A nanobody against a plasmid stabilization system protein

The site on this plasmid stabilization system protein from Planctomycetota posed a mixed chemical problem: a strand with backbone groups available for hydrogen bonding lay beside helices carrying both greasy and charged side chains. All structures and changes in binding described here were computed, not measured in the lab.

Target sequence: MKIHIKKSARKELMKLPDNILIKTFKTILSLSDNPYPGGFDKVEGKDNQLRLWIDKNYRILYGINSNKDRLDIVAIRHKSEKIYK

Starting nanobody: QVQLQESGGGLVQAGGSLRLSCTVSGRTADDYADGWFRQAAGKGREFVAAMFSRTGKAYHTDSVKGRFTISKDSAKNTMYLQMNSLKPEDTAVYYCAHMPFDYTDDGLYITRNWGQGTQVTVSS

The two are predicted to dock like this:
Amino acid sequence: MKIHIKKSARKELMKLPDNILIKTFKTILSLSDNPYPGGFDKVEGKDNQLRLWIDKNYRILYGINSNKDRLDIVAIRHKSEKIYK
Amino acid sequence: QVQLQESGGGLVQAGGSLRLSCTVSGRTADDYADGWFRQAAGKGREFVAAMFSRTGKAYHTDSVKGRFTISKDSAKNTMYLQMNSLKPEDTAVYYCAHMPFDYTDDGLYITRNWGQGTQVTVSS
Repeated sequence: MKIHIKKSARKELMKLPDNILIKTFKTILSLSDNPYPGGFDKVEGKDNQLRLWIDKNYRILYGINSNKDRLDIVAIRHKSEKIYK
Repeated sequence: QVQLQESGGGLVQAGGSLRLSCTVSGRTADDYADGWFRQAAGKGREFVAAMFSRTGKAYHTDSVKGRFTISKDSAKNTMYLQMNSLKPEDTAVYYCAHMPFDYTDDGLYITRNWGQGTQVTVSS
């Protein structure tokens, strides 16, 4: 799949510690090959939004377009941040 | 069109070394990541190492840290993977990849362009 990182998620990426940035990059690449890995979750109350832990402190929010040819990265959030807004 | 050509694969004894090369031509983006992935028989393709064009920073997966080093020679448009202290579990087809970053008003788009792959076989 093609990869699209929303403008706001790009800003969040640029603020990550180097070790988390690498895990996030690897996770994004893996999701573009298989968007439904073990441990993925659907975000309640949001259509077509999925969630996966990058490590114990960070989560990735993502979706797949209707044609199933593009992975959309919506957010990368620390566990202490609210993700439902 | 970007073109990628790998070389340097082969058969090597455990504990040995190989240097893989990837010549990349036809890049159109200034901001990108170039890297190496590998695929063992019957397994998915996995990330090995990458280098970001803007920062020059290199990143390696944990299983190869201290043994493999990604580098580049910009004058030759060539990326390298120096593989030291090779183990039988490093046996795989190694692919180089070019991943241009396309910045747009609605975000960042990344595509992956692959080479043909080169076989690395590490005997015990």

Residues are numbered sequentially along each chain, not by an antibody scheme. At the start, the binder's CDR3 residues Leu108 and Ile110 paired backbones with target Ile5 and Ile3. Binder Phe37, Phe47, Phe52 and Met99 covered the target's helical patch of Phe25, Lys26 and Leu29, while binder Lys57 and Arg112 formed salt bridges with target Asp18 and Asp33. Each mutant was made from the baseline, meaning the best design up to that point, and compared with it. Mutations were carried forward only where stated.

The Tyr59His+Arg112His mutant was predicted to bind the target worse. His59 still rested against target Ile22, but His112 only grazed the target, losing arginine's hydrogen bond to Ser32 and salt bridge with Asp33. A shorter, mostly neutral side chain at 112 was the likelier cause, though the mutations were not separated.

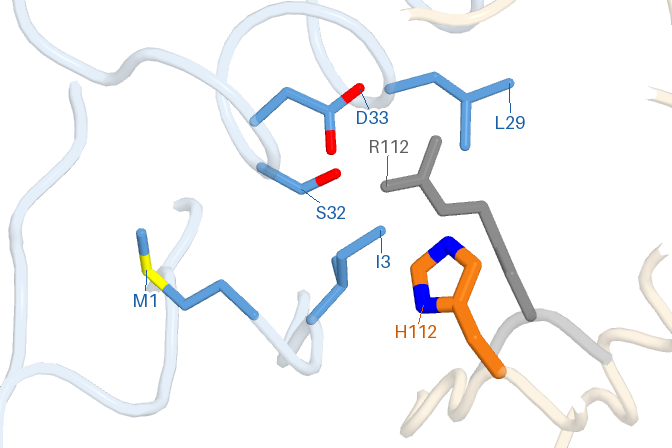
Arg112His near target Met1, Ile3, Ser32 and Asp33, with the old side chain gray, the new one orange and target residues blue. In every panel, a dashed line is a polar contact in that particular model; the description keeps to bonds found in a majority of the models.

Against the target, the Lys57Arg+Ile110Glu form was predicted to perform far worse than the baseline. No reliable pose emerged, so its contacts were unknown. Arginine preserved the charge that had paired with target Asp18, whereas glutamate put a charge where isoleucine had met the hydrophobic target Ile3, plausibly the more disruptive change.

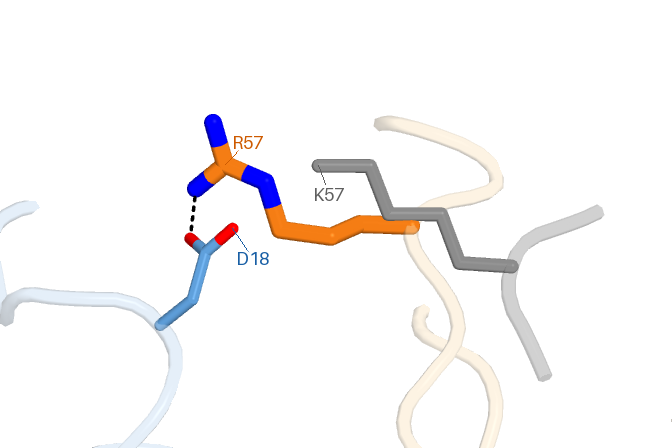
Lys57Arg with target Asp18.

For Tyr59Gly, the computed verdict was improved binding. Tyrosine had leaned on target Ile22, which glycine hardly reached, but binder Ala33 now met target Phe25 and binder Lys57 settled against target Asp18. Removing the ring may have let neighboring residues sit closer. This mutant became the baseline.

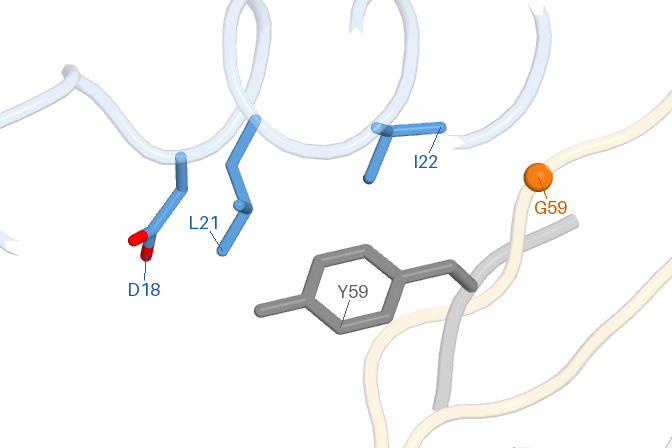
Tyr59Gly with target Asp18, Leu21 and Ile22.

The binder next received Phe52Trp+Arg112Phe, and predicted binding declined. Trp52 kept target Phe25 but let go of Ile22. Phe112 lay against target Met1, Ile3, Leu29 and Ser32 without arginine's polar bonds, and binder Met99 lost target Phe25. The added aromatic surface apparently did not make up for these losses.

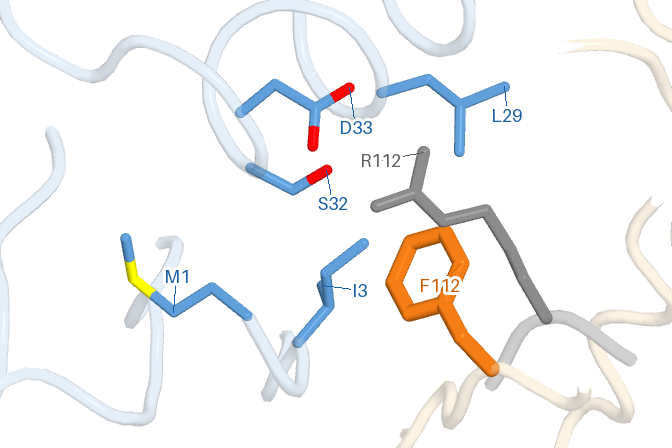
Arg112Phe with target Met1, Ile3, Leu29, Ser32 and Asp33.

With Ala33Ser+Phe52Thr swapped in, the nanobody was expected to be a weaker binder. Ala33 had touched target Phe25, and Phe52 both Ile22 and Phe25. Neither replacement held a stable contact, and binder Phe101 also left target Phe25. Small hydroxyl-bearing side chains seemed a poor match for this greasy patch.

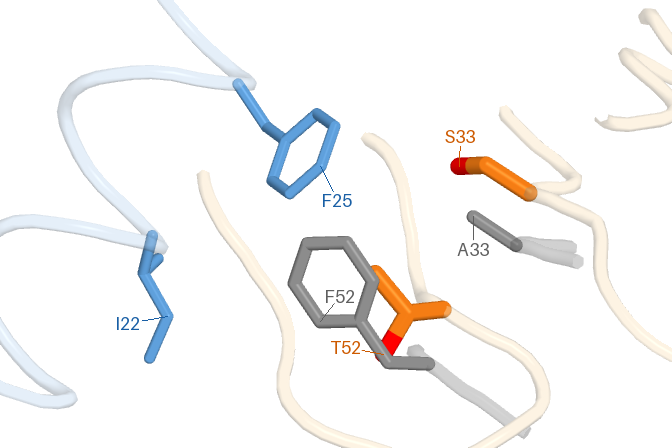
Ala33Ser+Phe52Thr with target Ile22 and Phe25.

The Tyr103Ile+Asp105Glu mutant was modelled as binding the target better. Ile103 lay against target Arg10, as tyrosine had, while Glu105 gave up a backbone hydrogen bond to target Lys7 and only brushed it. These contacts did not explain the gain, and neither mutation could be credited alone. Both joined Tyr59Gly in the baseline.

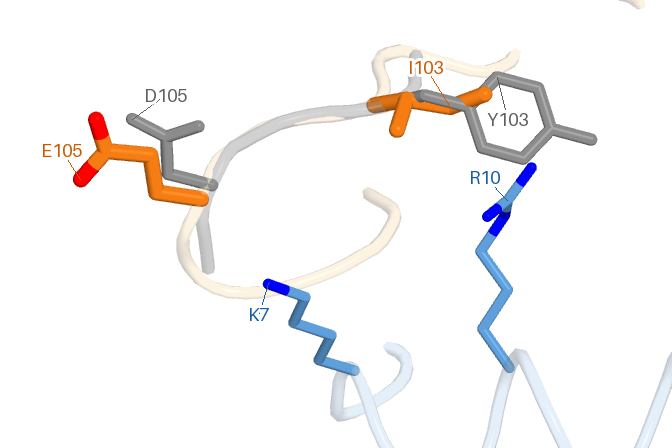
Tyr103Ile+Asp105Glu with target Lys7 and Arg10.

The Asp106Ser form performed on a par with the baseline in the prediction. Aspartate had made a backbone hydrogen bond to target His4; serine also hydrogen-bonded to His4 and added backbone pairing with target Lys7. The negative charge therefore appeared dispensable, but with no gain, Asp106 stayed.

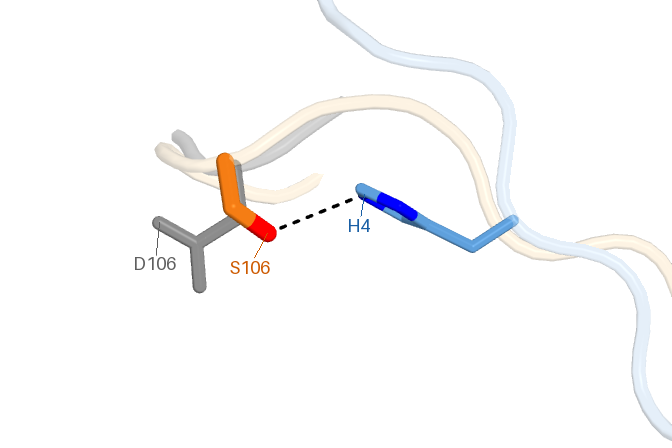
Asp106Ser with target His4.

For Ile110Phe, the result was essentially unchanged predicted binding. Phenylalanine preserved the backbone pairing and side-chain contact with target Ile3 and also reached Phe25 and Leu29. Other contacts formed too, but binder Phe52 lost target Ile22 and binder Phe101 lost target Phe25, so gains and losses may have cancelled.

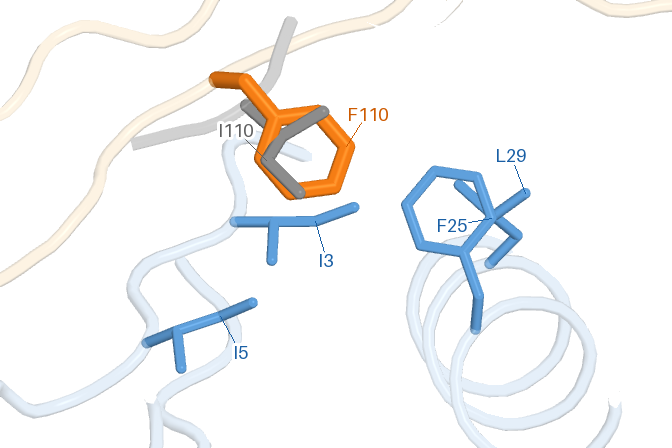
Ile110Phe with target Ile3, Ile5, Phe25 and Leu29.

Tyr109Gly was introduced, and the computed outcome was a decline in binding. The tyrosine ring had rested on target His4, whereas glycine only skimmed target Ile3. Losing that ring contact probably mattered, and glycine's flexibility may also have loosened the binder's strand-pairing segment.

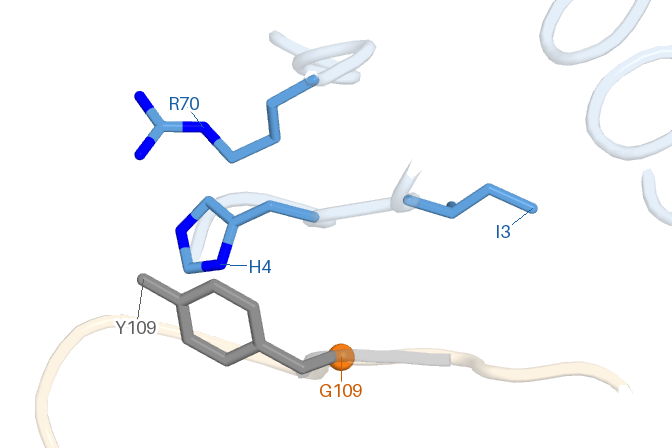
Tyr109Gly with target Ile3, His4 and Arg70.

Swapping in Phe101Met left a far weaker predicted binder. Methionine still touched target Phe25, and binder Ala50 joined it there, so the contacts alone did not account for the drop. A rigid aromatic ring may have fitted Phe25, or supported the binder's loop, in a way that a flexible chain could not.

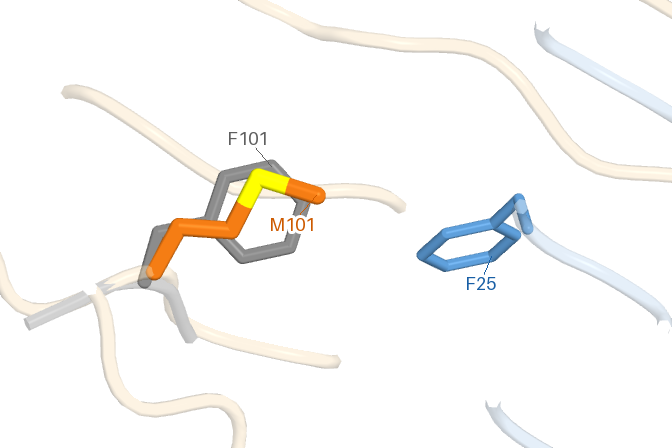
Phe101Met with target Phe25.

The Arg112Lys mutant was predicted to bind about as well as the baseline. Lysine reproduced arginine's contact with target Leu29, hydrogen bond to Ser32 and salt bridge with Asp33. This suggested that either long, positively charged side chain could serve. Arg112 was retained.

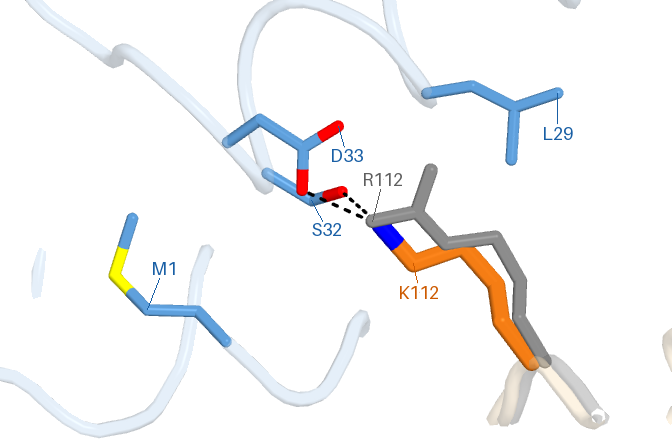
Arg112Lys with target Met1, Leu29, Ser32 and Asp33.

Against the target, Lys57Asn+Asp106Gly was computed to fare worse than the baseline. Asn57 replaced the salt bridge to target Asp18 with a hydrogen bond. Gly106 kept the backbone bond to target His4 and added one to Lys7. The lost charge pair was a plausible cause, although extra flexibility at 106 could have contributed.

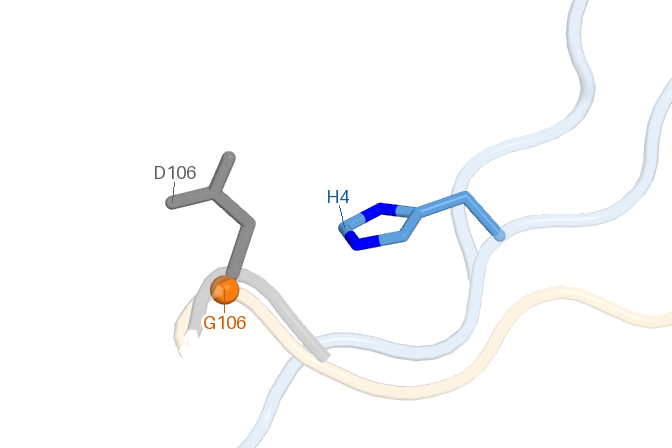
Asp106Gly with target His4.

The verdict on Tyr109Arg was poorer predicted binding. Arginine did not take over the ring's place on target His4 and scarcely reached Ile3, while binder Asp106 lost its backbone bond to His4. Together with the glycine mutant, this implied that tyrosine's fit mattered more than simply having a large side chain.

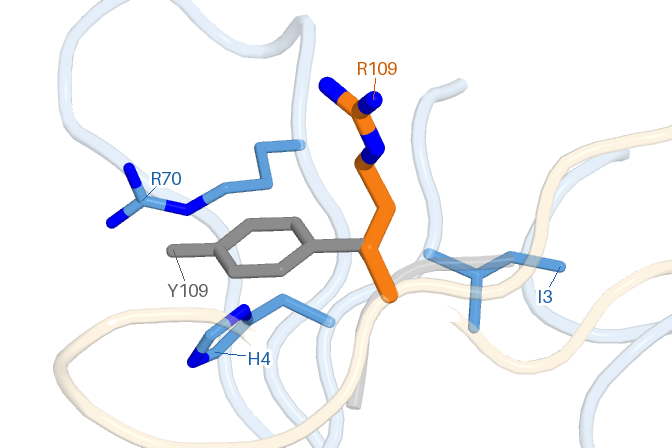
Tyr109Arg with target Ile3, His4 and Arg70.

The binder was given Ile103Lys+Arg112Ser, and modelled binding fell. Lys103 made only glancing contact with target Arg10, where isoleucine had packed, perhaps because like charges repel. Ser112 held none of arginine's contacts with target Leu29, Ser32 and Asp33. Either loss could have caused the decline.

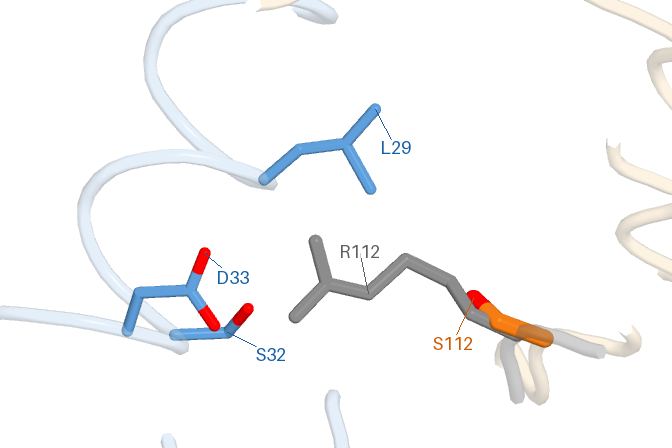
Arg112Ser with target Leu29, Ser32 and Asp33.

With Tyr109Trp+Ile110Leu in place, the nanobody ended up a weaker predicted binder. Trp109 kept target His4 and extended to Lys2 and Arg70. Leu110 kept its backbone pairing and contact with target Ile3 and added Phe25. The broader contacts offered no explanation for the result, and showed that touching more of the target was not enough.

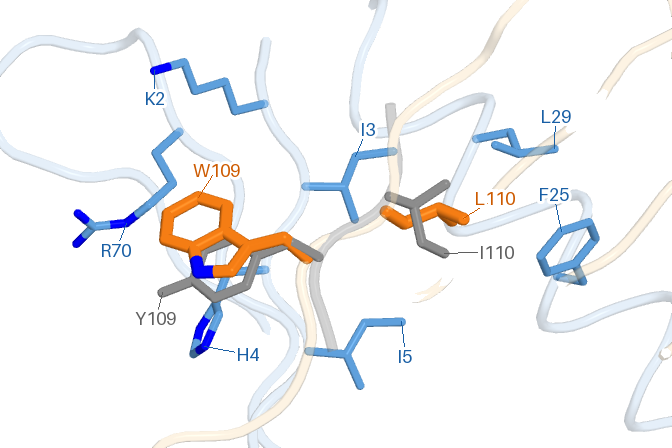
Tyr109Trp+Ile110Leu with target Lys2, Ile3, His4, Phe25 and Arg70.

The Gly59Leu+Met99Ser mutant was expected to bind far worse. Leu59 restored contact with target Ile22, but Ser99 lost methionine's hold on target Phe25 and Leu29. Binder Ala33 and Phe101 also came off target Phe25, and binder Phe52 off target Ile22. Renewed bulk at 59, lost hydrophobic surface at 99, or both may have unseated this face.

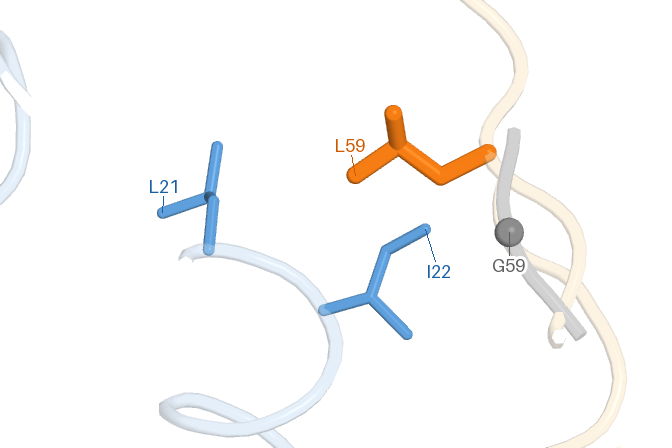
Gly59Leu with target Leu21 and Ile22.

The Ile110Val+Arg112Ala form performed far worse than the baseline in the prediction. Val110 preserved the backbone bond and packing with target Ile3, whereas Ala112 lost target Leu29, Ser32 and Asp33. The contacts pointed to position 112, though the smaller valine may have added to the cost.

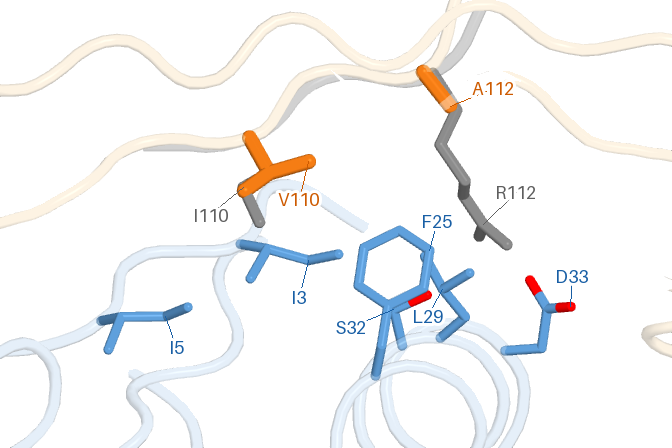
Ile110Val+Arg112Ala with target Ile3, Leu29, Ser32 and Asp33.

For Phe52Gln+Arg112Glu, the computed result was much poorer binding. Gln52 lost target Ile22 and Phe25, and binder Ala33 and Met99 also parted from Phe25. Glu112 touched target Ile3 instead of arginine's partners, possibly repelled by target Asp33. The pair seemed to disrupt both the hydrophobic patch and the charge pairing beside it.

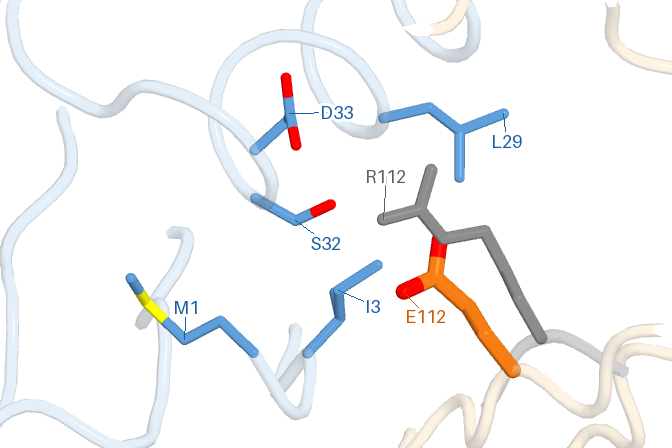
Arg112Glu with target Ile3, Leu29, Ser32 and Asp33.

The best design overall was Tyr59Gly+Tyr103Ile+Asp105Glu. It was predicted to bind far better than the starting nanobody, with a confidently modelled interface.

Final nanobody: QVQLQESGGGLVQAGGSLRLSCTVSGRTADDYADGWFRQAAGKGREFVAAMFSRTGKAGHTDSVKGRFTISKDSAKNTMYLQMNSLKPEDTAVYYCAHMPFDITEDGLYITRNWGQGTQVTVSS

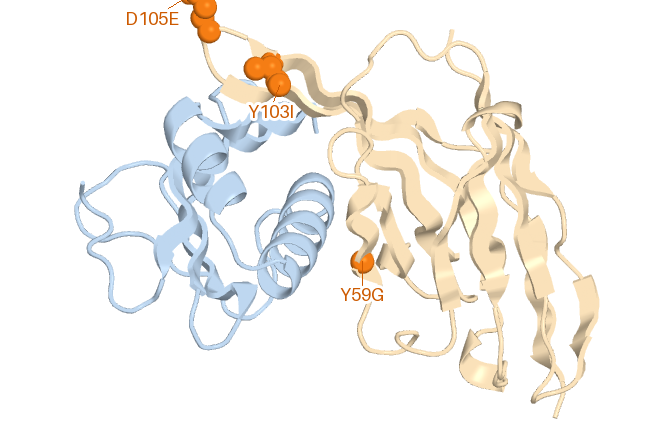
The whole final complex, with the target pale blue, the binder pale orange and the side chains that differ from the start as orange spheres.

Taken together, the predictions favored a hydrophobic cover over target Ile22, Phe25 and Leu29, supplied by binder Ala33, Phe37, Phe47, Phe52, Met99 and Phe101. Single mutations gave the clearest evidence here, favoring phenylalanine over methionine at 101 and glycine over tyrosine at 59. Along the target strand, the favored arrangement paired the backbones of binder Leu108 and Ile110 with target Ile5 and Ile3 and placed binder Tyr109 on target His4. Binder position 110 also accepted phenylalanine, and 106 accepted serine.

Around that core, the predictions favored arginine or lysine at binder 112 for target Ser32 and Asp33 and, less certainly, lysine at binder 57 for target Asp18. Binder Ile103 and Glu105 were supported only as a pair. The changes to avoid were replacing the rings at 101 or 109 and, judging from combined mutations, putting polar residues at 33, 52, 99 or 110, restoring bulk at 59, or removing the positive charge at 112.